Engineer: The target is hydroxymethylpyrimidine/phosphomethylpyrimidine kinase (ThiD) from Aquifex aeolicus: MIALSIAGFDNSGGAGTLADIRTFKHFGIYGVAVITALAVQNTQKVYEVFPIPPDVVKEELKAIFEDFPIKGVKIGMLANKEIAEVVYETLKSKKTNFIVLDPVFRSKSGRELLSEEGVEFLKSEFIKIVDLITPNVPEAEILCGEEIKSLEDVKNCAQKIYSLGAKSVLIKGGHLKGNYAIDILYDGKSFYEFKAPKIAGKTPRGTGCVYSSAILANYLRHKDLIKAIKTAKDFITEAIKNSKKLGKGYEIMDF

The starting nanobody, numbered sequentially along its chain, is: EVQLVESGGRLVRTGGSLRLSCAASGSRFSDYAMGWFRQAPGKEREVVALIYRSNGETWHADFVKGRFTISRDNAKNTVYLQMNSLKPEDTAVYYCAADYESRYFQYWGQGTQVTVSS

Here is the predicted structure of the unmutated complex.
Amino acid sequence: MIALSIAGFDNSGGAGTLADIRTFKHFGIYGVAVITALAVQNTQKVYEVFPIPPDVVKEELKAIFEDFPIKGVKIGMLANKEIAEVVYETLKSKKTNFIVLDPVFRSKSGRELLSEEGVEFLKSEFIKIVDLITPNVPEAEILCGEEIKSLEDVKNCAQKIYSLGAKSVLIKGGHLKGNYAIDILYDGKSFYEFKAPKIAGKTPRGTGCVYSSAILANYLRHKDLIKAIKTAKDFITEAIKNSKKLGKGYEIMDF
Amino acid sequence: EVQLVESGGRLVRTGGSLRLSCAASGSRFSDYAMGWFRQAPGKEREVVALIYRSNGETWHADFVKGRFTISRDNAKNTVYLQMNSLKPEDTAVYYCAADYESRYFQYWGQGTQVTVSS
């Protein structure tokens, strides 16, 4: 089975396409990549991000789809509206088994990773081809247009995001309870919780990338979304716990 | 990107009250869920209270329920822990923490010592 990562290139290896491919490999999935941006960074700082020209992204997609039978796609950083449009137009005409979107709007440091126009295009059009969207709480608020102040708000927001066109919605960190990291899935019918112990004192980069890629890989293996998320949640929890300070800054999940 | 500094920890008698503050610097404080954690000598760090990014729904551990209250003031970039009816077993270093992405609390303060005497 073959999965495609469409994301930025983090040259430190902690996130982006390198993390996605490493995650696919870990679960026995052959991974291929389309780079949307080059991030010049290390474990301490992001120095600069260079979007790939949209025409080049289009040629990357063409080269991959003409050669490989892509079964699933994980989408991360899109950088701008023009790149998002190219990816959308390509994917809506292709038959794949599953599309996971990690809606990366801003970096951990607050750097814009998708323009306002790109976010609007994502909400109005792109989301309709997405099988699973995996926002954190701030990203979910942007998507549903409402502030989240309670678990009830999380559930309402998940339903609104579903109504925009995503086939399922996983809000990461949607339930504040105890010493647990709890994610809320809405699949169009029911709500599910995915619970793991919090890991204190570890802050590796790339958690979202690895989690969404692990979900895709395990969905392709099992064809069961609930089982895929559960397996991925357990995996990301162990990966965070075992992360290492390989450079001078943040930890990296080494698996 | 968020820096957290706790304050207000001190020595207090059993039954007393204390208010801890956590000042945040950096952008987008209102985007973070916040929490208070504590660590007594020889014990694991444990969650005390949590609050959504707005001053909305809160959660408190059973061992402090009714005695401690978490709150936040987003205009001042500050989160608080009001501690009432203090007991000797509340003696610990108290940590403020911020969670942006996936509830793994990425940012931590240095801690403030609370000591409750008999």
């Amino acid at each position: 089975m073959i999965a495609l990562s469409i994301a930025g290139f983090d040259n430190s290896g902690g996130a982006g396409t390198l993390a996605d491919i490493r995650t696919f490999k870990h679960f026995g999935i052959y991974g291929v990549a389309v780079i949307t941006a080059l991030a010049v960074q290390n474990t301490q700082k992001v120095y600069e991000v260079f979007p790939i020209p949209p025409d080049v992204v289009k040629e990357e997609l063409k080269a991959i789809f003409e050669d490989f039978p892509i079964k699933g796609v994980k989408i991360g950083m899109l950088a701008n509206k023009e790149i998002a449009e190219v990816v959308y137009e390509t994917l809506k005409s292709k038959k794949t088994n599953f599309i996971v979107l990690d809606p990366v709007f801003r970096s951990k440091s607050g750097r814009e990773l998708l323009s306002e126009e790109g976010v609007e295009f994502l909400k109005s059009e792109f989301i309709k081809i997405v099988d699973l969207i995996t926002p954190n709480v701030p990203e979910a608020e942007i998507l549903c247009g409402e502030e989240i102040k309670s678990l009830e708000d999380v559930k309402n927001c998940a339903q609104k995001i579903y109504s925009l066109g995503a086939k399922s919605v996983l809000i990461k960190g949607g339930h504040l309870k105890g010493n647990y990291a709890i994610d809320i899935l809405y699949d169009g019918k029911s709500f599910y919780e995915f619970k793991a112990p919090k890991i204190a004192g570890k802050t590796p980069r790339g958690t979202g990338c690895v989690y969404s890629s692990a979900i895709l890989a395990n969905y392709l293996r099992h064809k069961d979304l609930i089982k895929a998320i559960k397996t991925a949640k357990d995996f990301i929890t162990e990966a965070i716990k075992n992360s290492k300070k390989l450079g001078k800054g943040y930890e990296i999940m080494d698996f | 990107e968020v820096q957290l500094v706790e304050s207000g920890g001190r020595l207090v008698r059993t039954g007393g009250s204390l208010r801890l503050s956590c000042a945040a610097s950096g952008s987008r404080f209102s985007d973070y869920a916040m929490g208070w954690f504590r660590q007594a000598p020889g014990k694991e760090r444990e969650v005390v209270a949590l609050i959504y990014r707005s001053n909305g729904e809160t959660w408190h551990a059973d061992f402090v329920k009714g005695r401690f209250t978490i709150s936040r003031d987003n205009a001042k970039n500050t989160v608080y822990l009001q501690m009432n009816s203090l007991k000797p077993e509340d003696t610990a270093v108290y940590y403020c923490a911020a969670d942006y992405e996936s509830r793994y609390f990425q940012y931590w303060g240095q801690g403030t010592q609370v000591t409750v005497s008999s």

Analyst: All structures and binding effects here are predicted by computation, not measured.

Engineer: The first step is R103I, in CDR3. Binder Arg103 rests against target Lys172 and Gly173, and its backbone hydrogen-bonds to Lys198. What happens?

Analyst: The prediction is about level, so the starting design remains our reference, the best so far. Ile103 lies against target Thr207 instead, while elsewhere the binder gains polar contacts and loses some packing. These changes may cancel out.

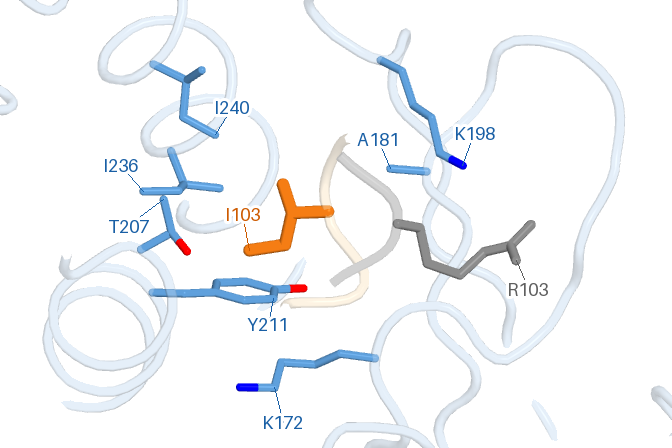
R103I near target Lys172, Lys198 and Thr207, with the old side chain gray, the new one orange and target residues blue. Here and below, any dashes link polar atoms that lie close in one sampled model; the text counts only contacts that most of the models share.

Engineer: What about N55S, in CDR2? Binder Asn55 has no consistent contact with the target.

Analyst: It comes out behind in the prediction and is dropped. The binder cannot be placed reliably, so contacts don't explain the result. The loop's own shape may be involved.

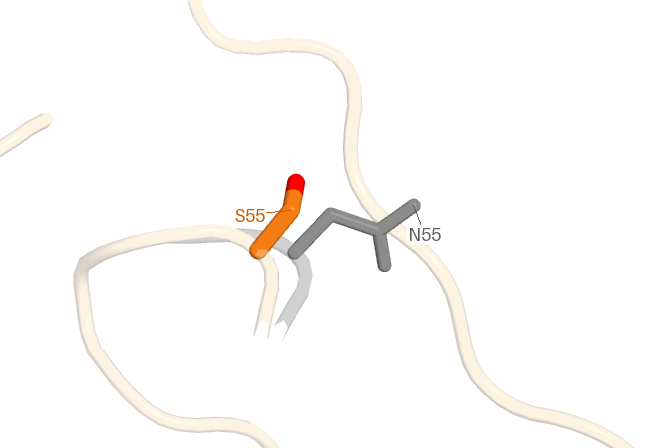
N55S, with no target residue close enough to draw.

Engineer: And N55G, replacing that same asparagine?

Analyst: This swap is expected to enhance affinity, and it becomes the reference. Gly55 only grazes target Lys149, but binder Tyr52 gains a hydrogen bond to the target's Leu151 backbone, Arg53 meets target Pro138, and Glu101 forms a salt bridge with target Lys108. Binder Ser54 loses its bond to target Glu147. The turn may need backbone angles that glycine adopts easily, asparagine tolerates and serine resists.

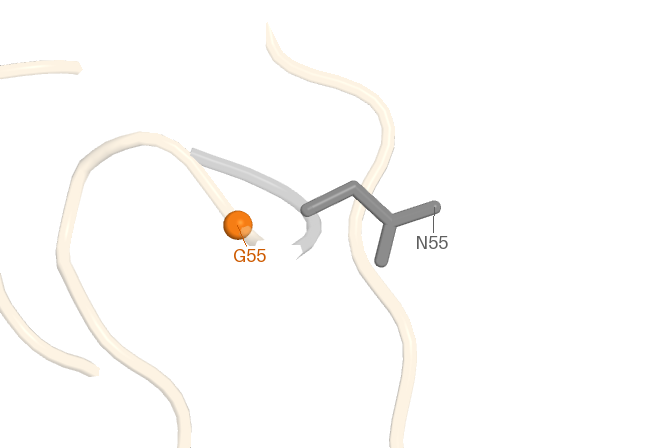
N55G, with no target residue within drawing range.

Engineer: G55Y puts an aromatic ring where that glycine brushes target Lys149. How does it fare?

Analyst: It falls far behind in the prediction, so glycine stays. No dependable bound arrangement emerges. Tyrosine probably suits the turn poorly, and its bulk may add to the problem.

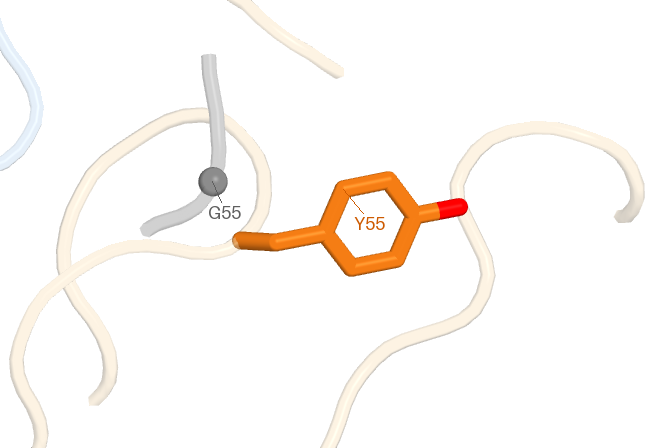
G55Y, with no target residue near enough to show.

Engineer: Next is S102G, in CDR3. Binder Ser102 sits against target Lys172 and Gly173 and hydrogen-bonds to both backbones.

Analyst: It comes out slightly ahead in the prediction and joins N55G in the reference. Gly102 makes only light contact with target Gly173, Ala181 and Lys198. Binder Asp99 gains a salt bridge to target Lys198, while binder Glu101 loses packing against target Lys108. Extra flexibility may let the loop settle just enough to repay the lost hydrogen bonds.

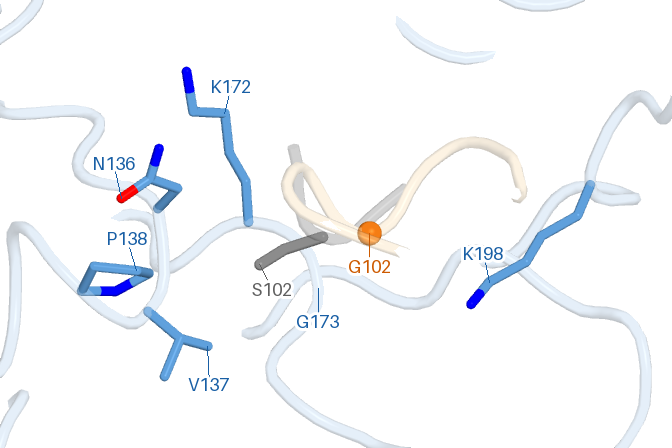
S102G with target Asn136, Lys172, Gly173 and Lys198.

Engineer: What does G102A do, adding a methyl group at that lightly touching position?

Analyst: It is expected to reduce affinity greatly, and Gly102 is kept. The complex is too uncertain to read contacts from. Size alone is an unlikely cause, since serine is tolerated. Perhaps a side chain here carries a cost that serine offsets by hydrogen bonding and alanine cannot.

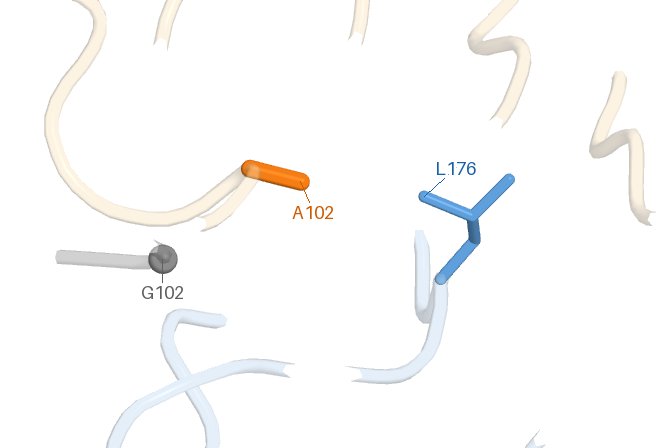
G102A with target Leu176, the old binder overlaid on the new pose.

Engineer: G55A adds the same small group to binder Gly55, at the edge of target Lys149. What is the result?

Analyst: The prediction puts it far behind, with no reliable placement, and the reference holds. With serine, tyrosine and alanine all unfavorable here, backbone geometry is a likelier explanation than bulk.

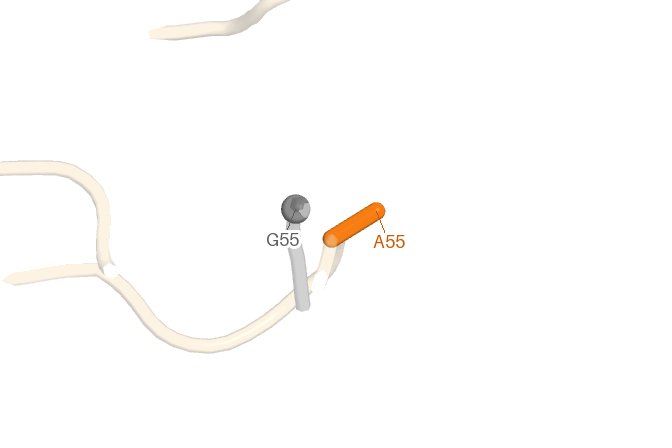
G55A, the old binder overlaid on the new pose, with no target residue close enough to draw.

Engineer: In CDR1, binder Asp31 just reaches target Pro138. What about D31Q?

Analyst: A large reduction in affinity is expected, so Asp31 stays. The binding mode becomes uncertain, and one faint contact doesn't explain that. Aspartate's charge or shorter length might help organize CDR1.

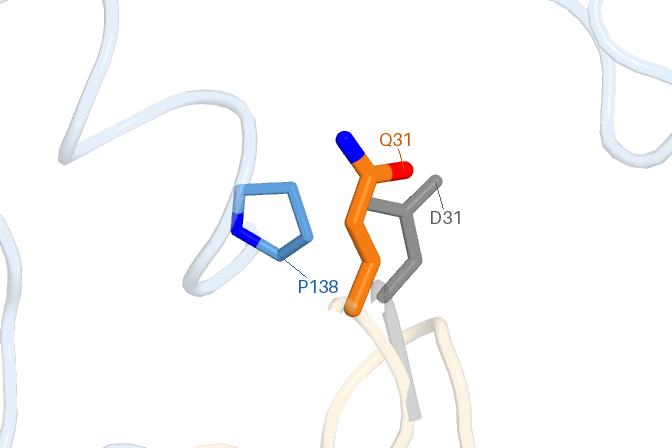
D31Q beside target Pro138.

Engineer: Now R103Q/Y104F. In the reference, binder Arg103 lies against target Tyr211 and Ile240, close to the similarly charged Lys172. Binder Tyr104 contacts target Lys202, Thr203, Pro204 and Ile240, and hydrogen-bonds to Lys108 and the Pro204 backbone.

Analyst: The pair comes out far ahead in the prediction, and both swaps enter the reference. Gln103 hydrogen-bonds to target Asp183 and Lys233 while staying against Tyr211. Phe104 gives up tyrosine's hydrogen bonds, keeps its packing partners and adds target Thr207.

Glutamine plausibly relieves charge repulsion while offering both a donor and an acceptor. Isoleucine also removes the charge, yet brings no gain in the starting design, so those bonds may matter. Phenylalanine may sit more snugly without the hydroxyl. Neither swap appears alone, so the credit cannot be divided.

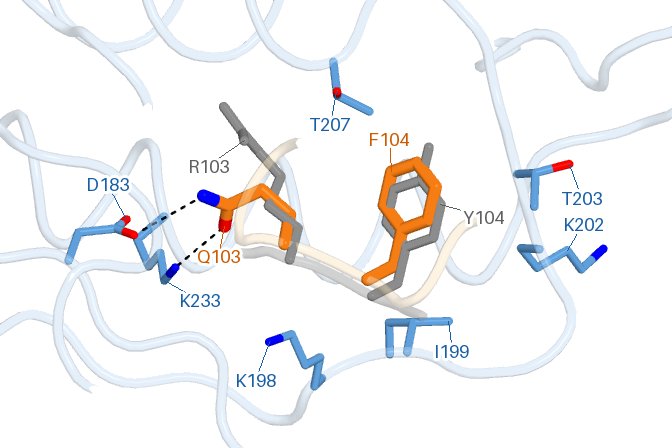
R103Q/Y104F with target Asp183, Lys202, Thr203, Thr207 and Lys233.

Engineer: Then Y52S, in CDR2. Binder Tyr52 touches target Ile148, Lys149, Ser150 and Leu176, and hydrogen-bonds to the backbones of Leu151 and Gly174.

Analyst: This step is expected to reduce affinity sharply and is set aside. Ser52 retains only a glancing contact with target Leu176, and binder Arg28 and Ala33 lose contacts too, although Glu1 gains some. Serine seems too short to fill the ring's space or carry a hydroxyl to those backbone groups.

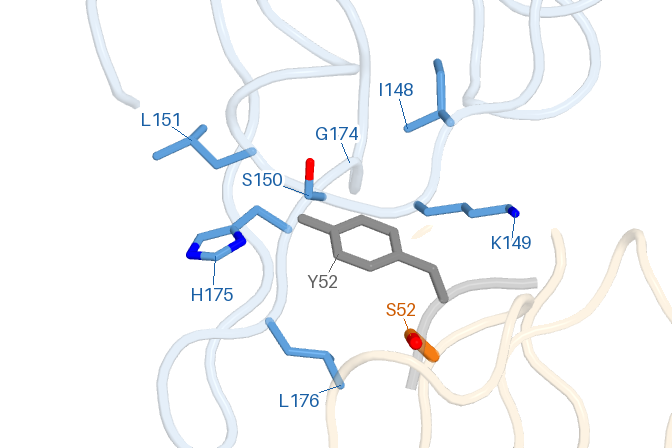
Y52S with target Ile148 through Leu151 and Gly174 through Leu176.

Engineer: How about I51S/F104M? Binder Ile51, in CDR2, skims target Leu176, while Phe104 nestles among target Lys202, Thr203, Pro204, Thr207 and Ile240.

Analyst: Together they land far behind in the prediction, and neither is kept. Ser51 still skims target Leu176. Met104 picks up target Ile199 but loses both threonines. A flexible chain may fill this site less well than a flat ring, or removing isoleucine may loosen CDR2's support. Either swap, or both, could be responsible.

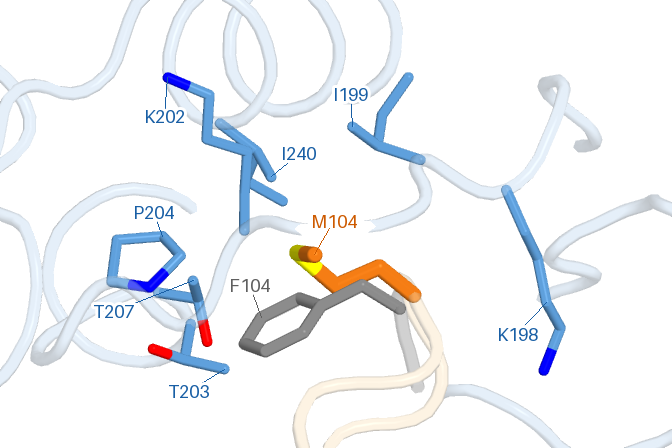
F104M with target Ile199, Lys202, Thr203, Pro204, Thr207 and Ile240.

Engineer: L50F enlarges a CDR2 residue that leans on target Leu176 and Lys177. What follows?

Analyst: Predicted affinity drops a long way, so Leu50 remains. Phe50 touches target Leu176 and Gly178. Despite new contacts elsewhere, binder Ala33 leaves target Leu176, and binder Tyr52 loses target Ile148 and its bond to Leu151. The larger ring probably displaces its neighbors.

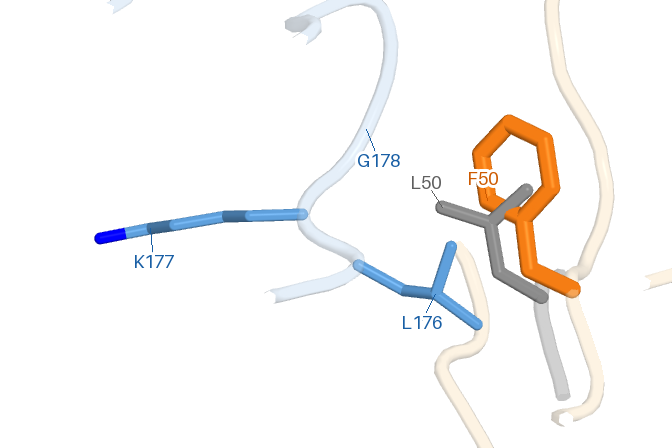
L50F with target Leu176, Lys177 and Gly178.

Engineer: Also in CDR2, Trp59 covers target Lys177 and Gly178. What does W59H give?

Analyst: It comes out behind in the prediction, leaving the reference unchanged. His59 contacts target Leu176 and Lys177 and hydrogen-bonds to the Leu176 backbone, but no longer covers Gly178. Binder Arg28 and Ala33 lose contacts, while Tyr32 and Val47 gain hydrogen bonds. The added bonds apparently don't replace tryptophan's broad surface.

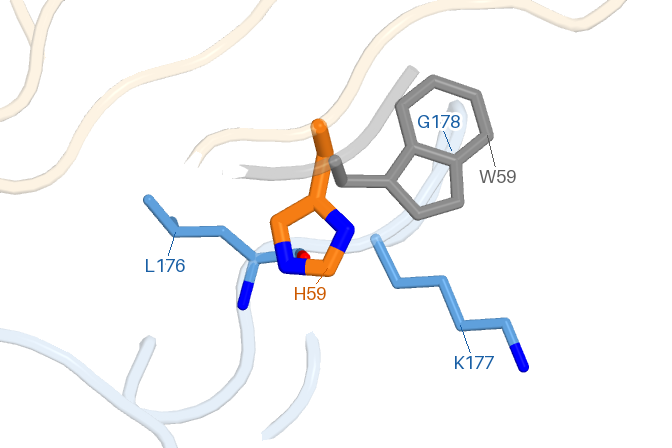
W59H with target Leu176, Lys177 and Gly178.

Engineer: And Y100A/F105Y, in CDR3? Binder Tyr100 rests on target Asn136 and Pro138, and binder Phe105 on target Lys198.

Analyst: Expected affinity is essentially unchanged, so the reference stands. Ala100 still meets target Pro138, and its backbone hydrogen-bonds to Asn136. Tyr105 keeps the contact with target Lys198. The ring at position 100 may be dispensable, though the two swaps could be offsetting each other.

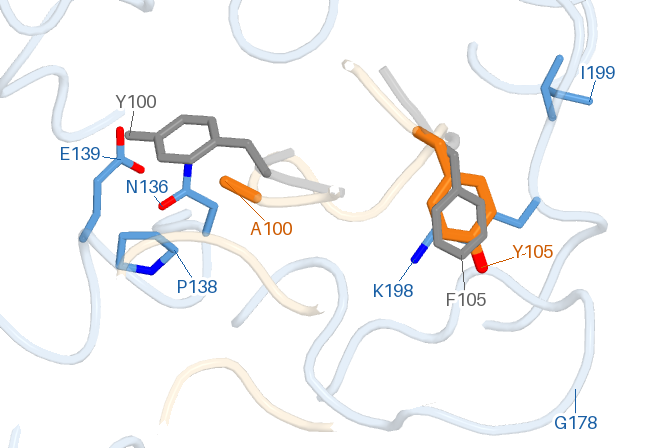
Y100A/F105Y with target Asn136, Pro138 and Lys198.

Engineer: Which design is best overall?

Analyst: The one carrying N55G/S102G/R103Q/Y104F, which comes out far ahead of the start in the prediction and has a confidently modelled interface: EVQLVESGGRLVRTGGSLRLSCAASGSRFSDYAMGWFRQAPGKEREVVALIYRSGGETWHADFVKGRFTISRDNAKNTVYLQMNSLKPEDTAVYYCAADYEGQFFQYWGQGTQVTVSS

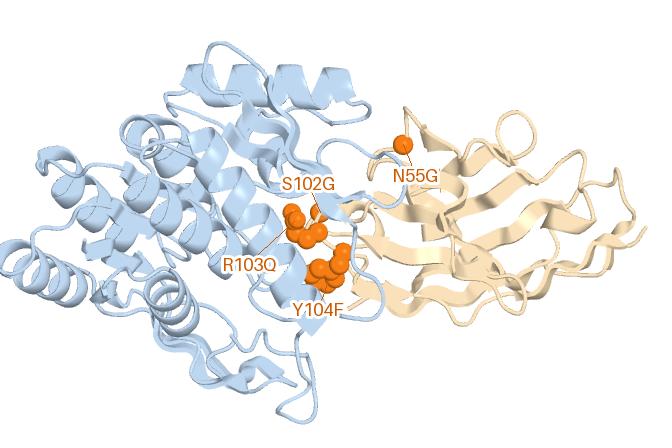
The whole final complex, with the target pale blue, the binder pale orange and the side chains that differ from the start as orange spheres.

Engineer: What does this target want from a binder?

Analyst: The predictions favor an interface carried mainly by CDR2 and CDR3. In CDR2, tyrosine at 52 bridges the target's Ile148 to Leu151 stretch and its Gly174 to Leu176 loop. A medium-sized aliphatic residue at 50 and a broad aromatic at 59 cover target Leu176 to Gly178. Binder Arg53 pairs with target Glu141, and binder Glu57 bonds to the target backbone, though neither is varied.

In CDR3, they favor a neutral hydrogen-bonding residue at 103, facing target Asp183 and Lys233, together with phenylalanine at 104 against target Pro204 and Ile240. The binder's acidic Asp99 and Glu101 meet target Lys198 and Lys108.

Glycine is clearly preferred at binder position 55 and slightly at 102, and aspartate is preferred over glutamine at 31, although all three hardly touch the target. The predictions argue against alanine at either glycine, against shrinking Tyr52 or Trp59, and against enlarging Leu50.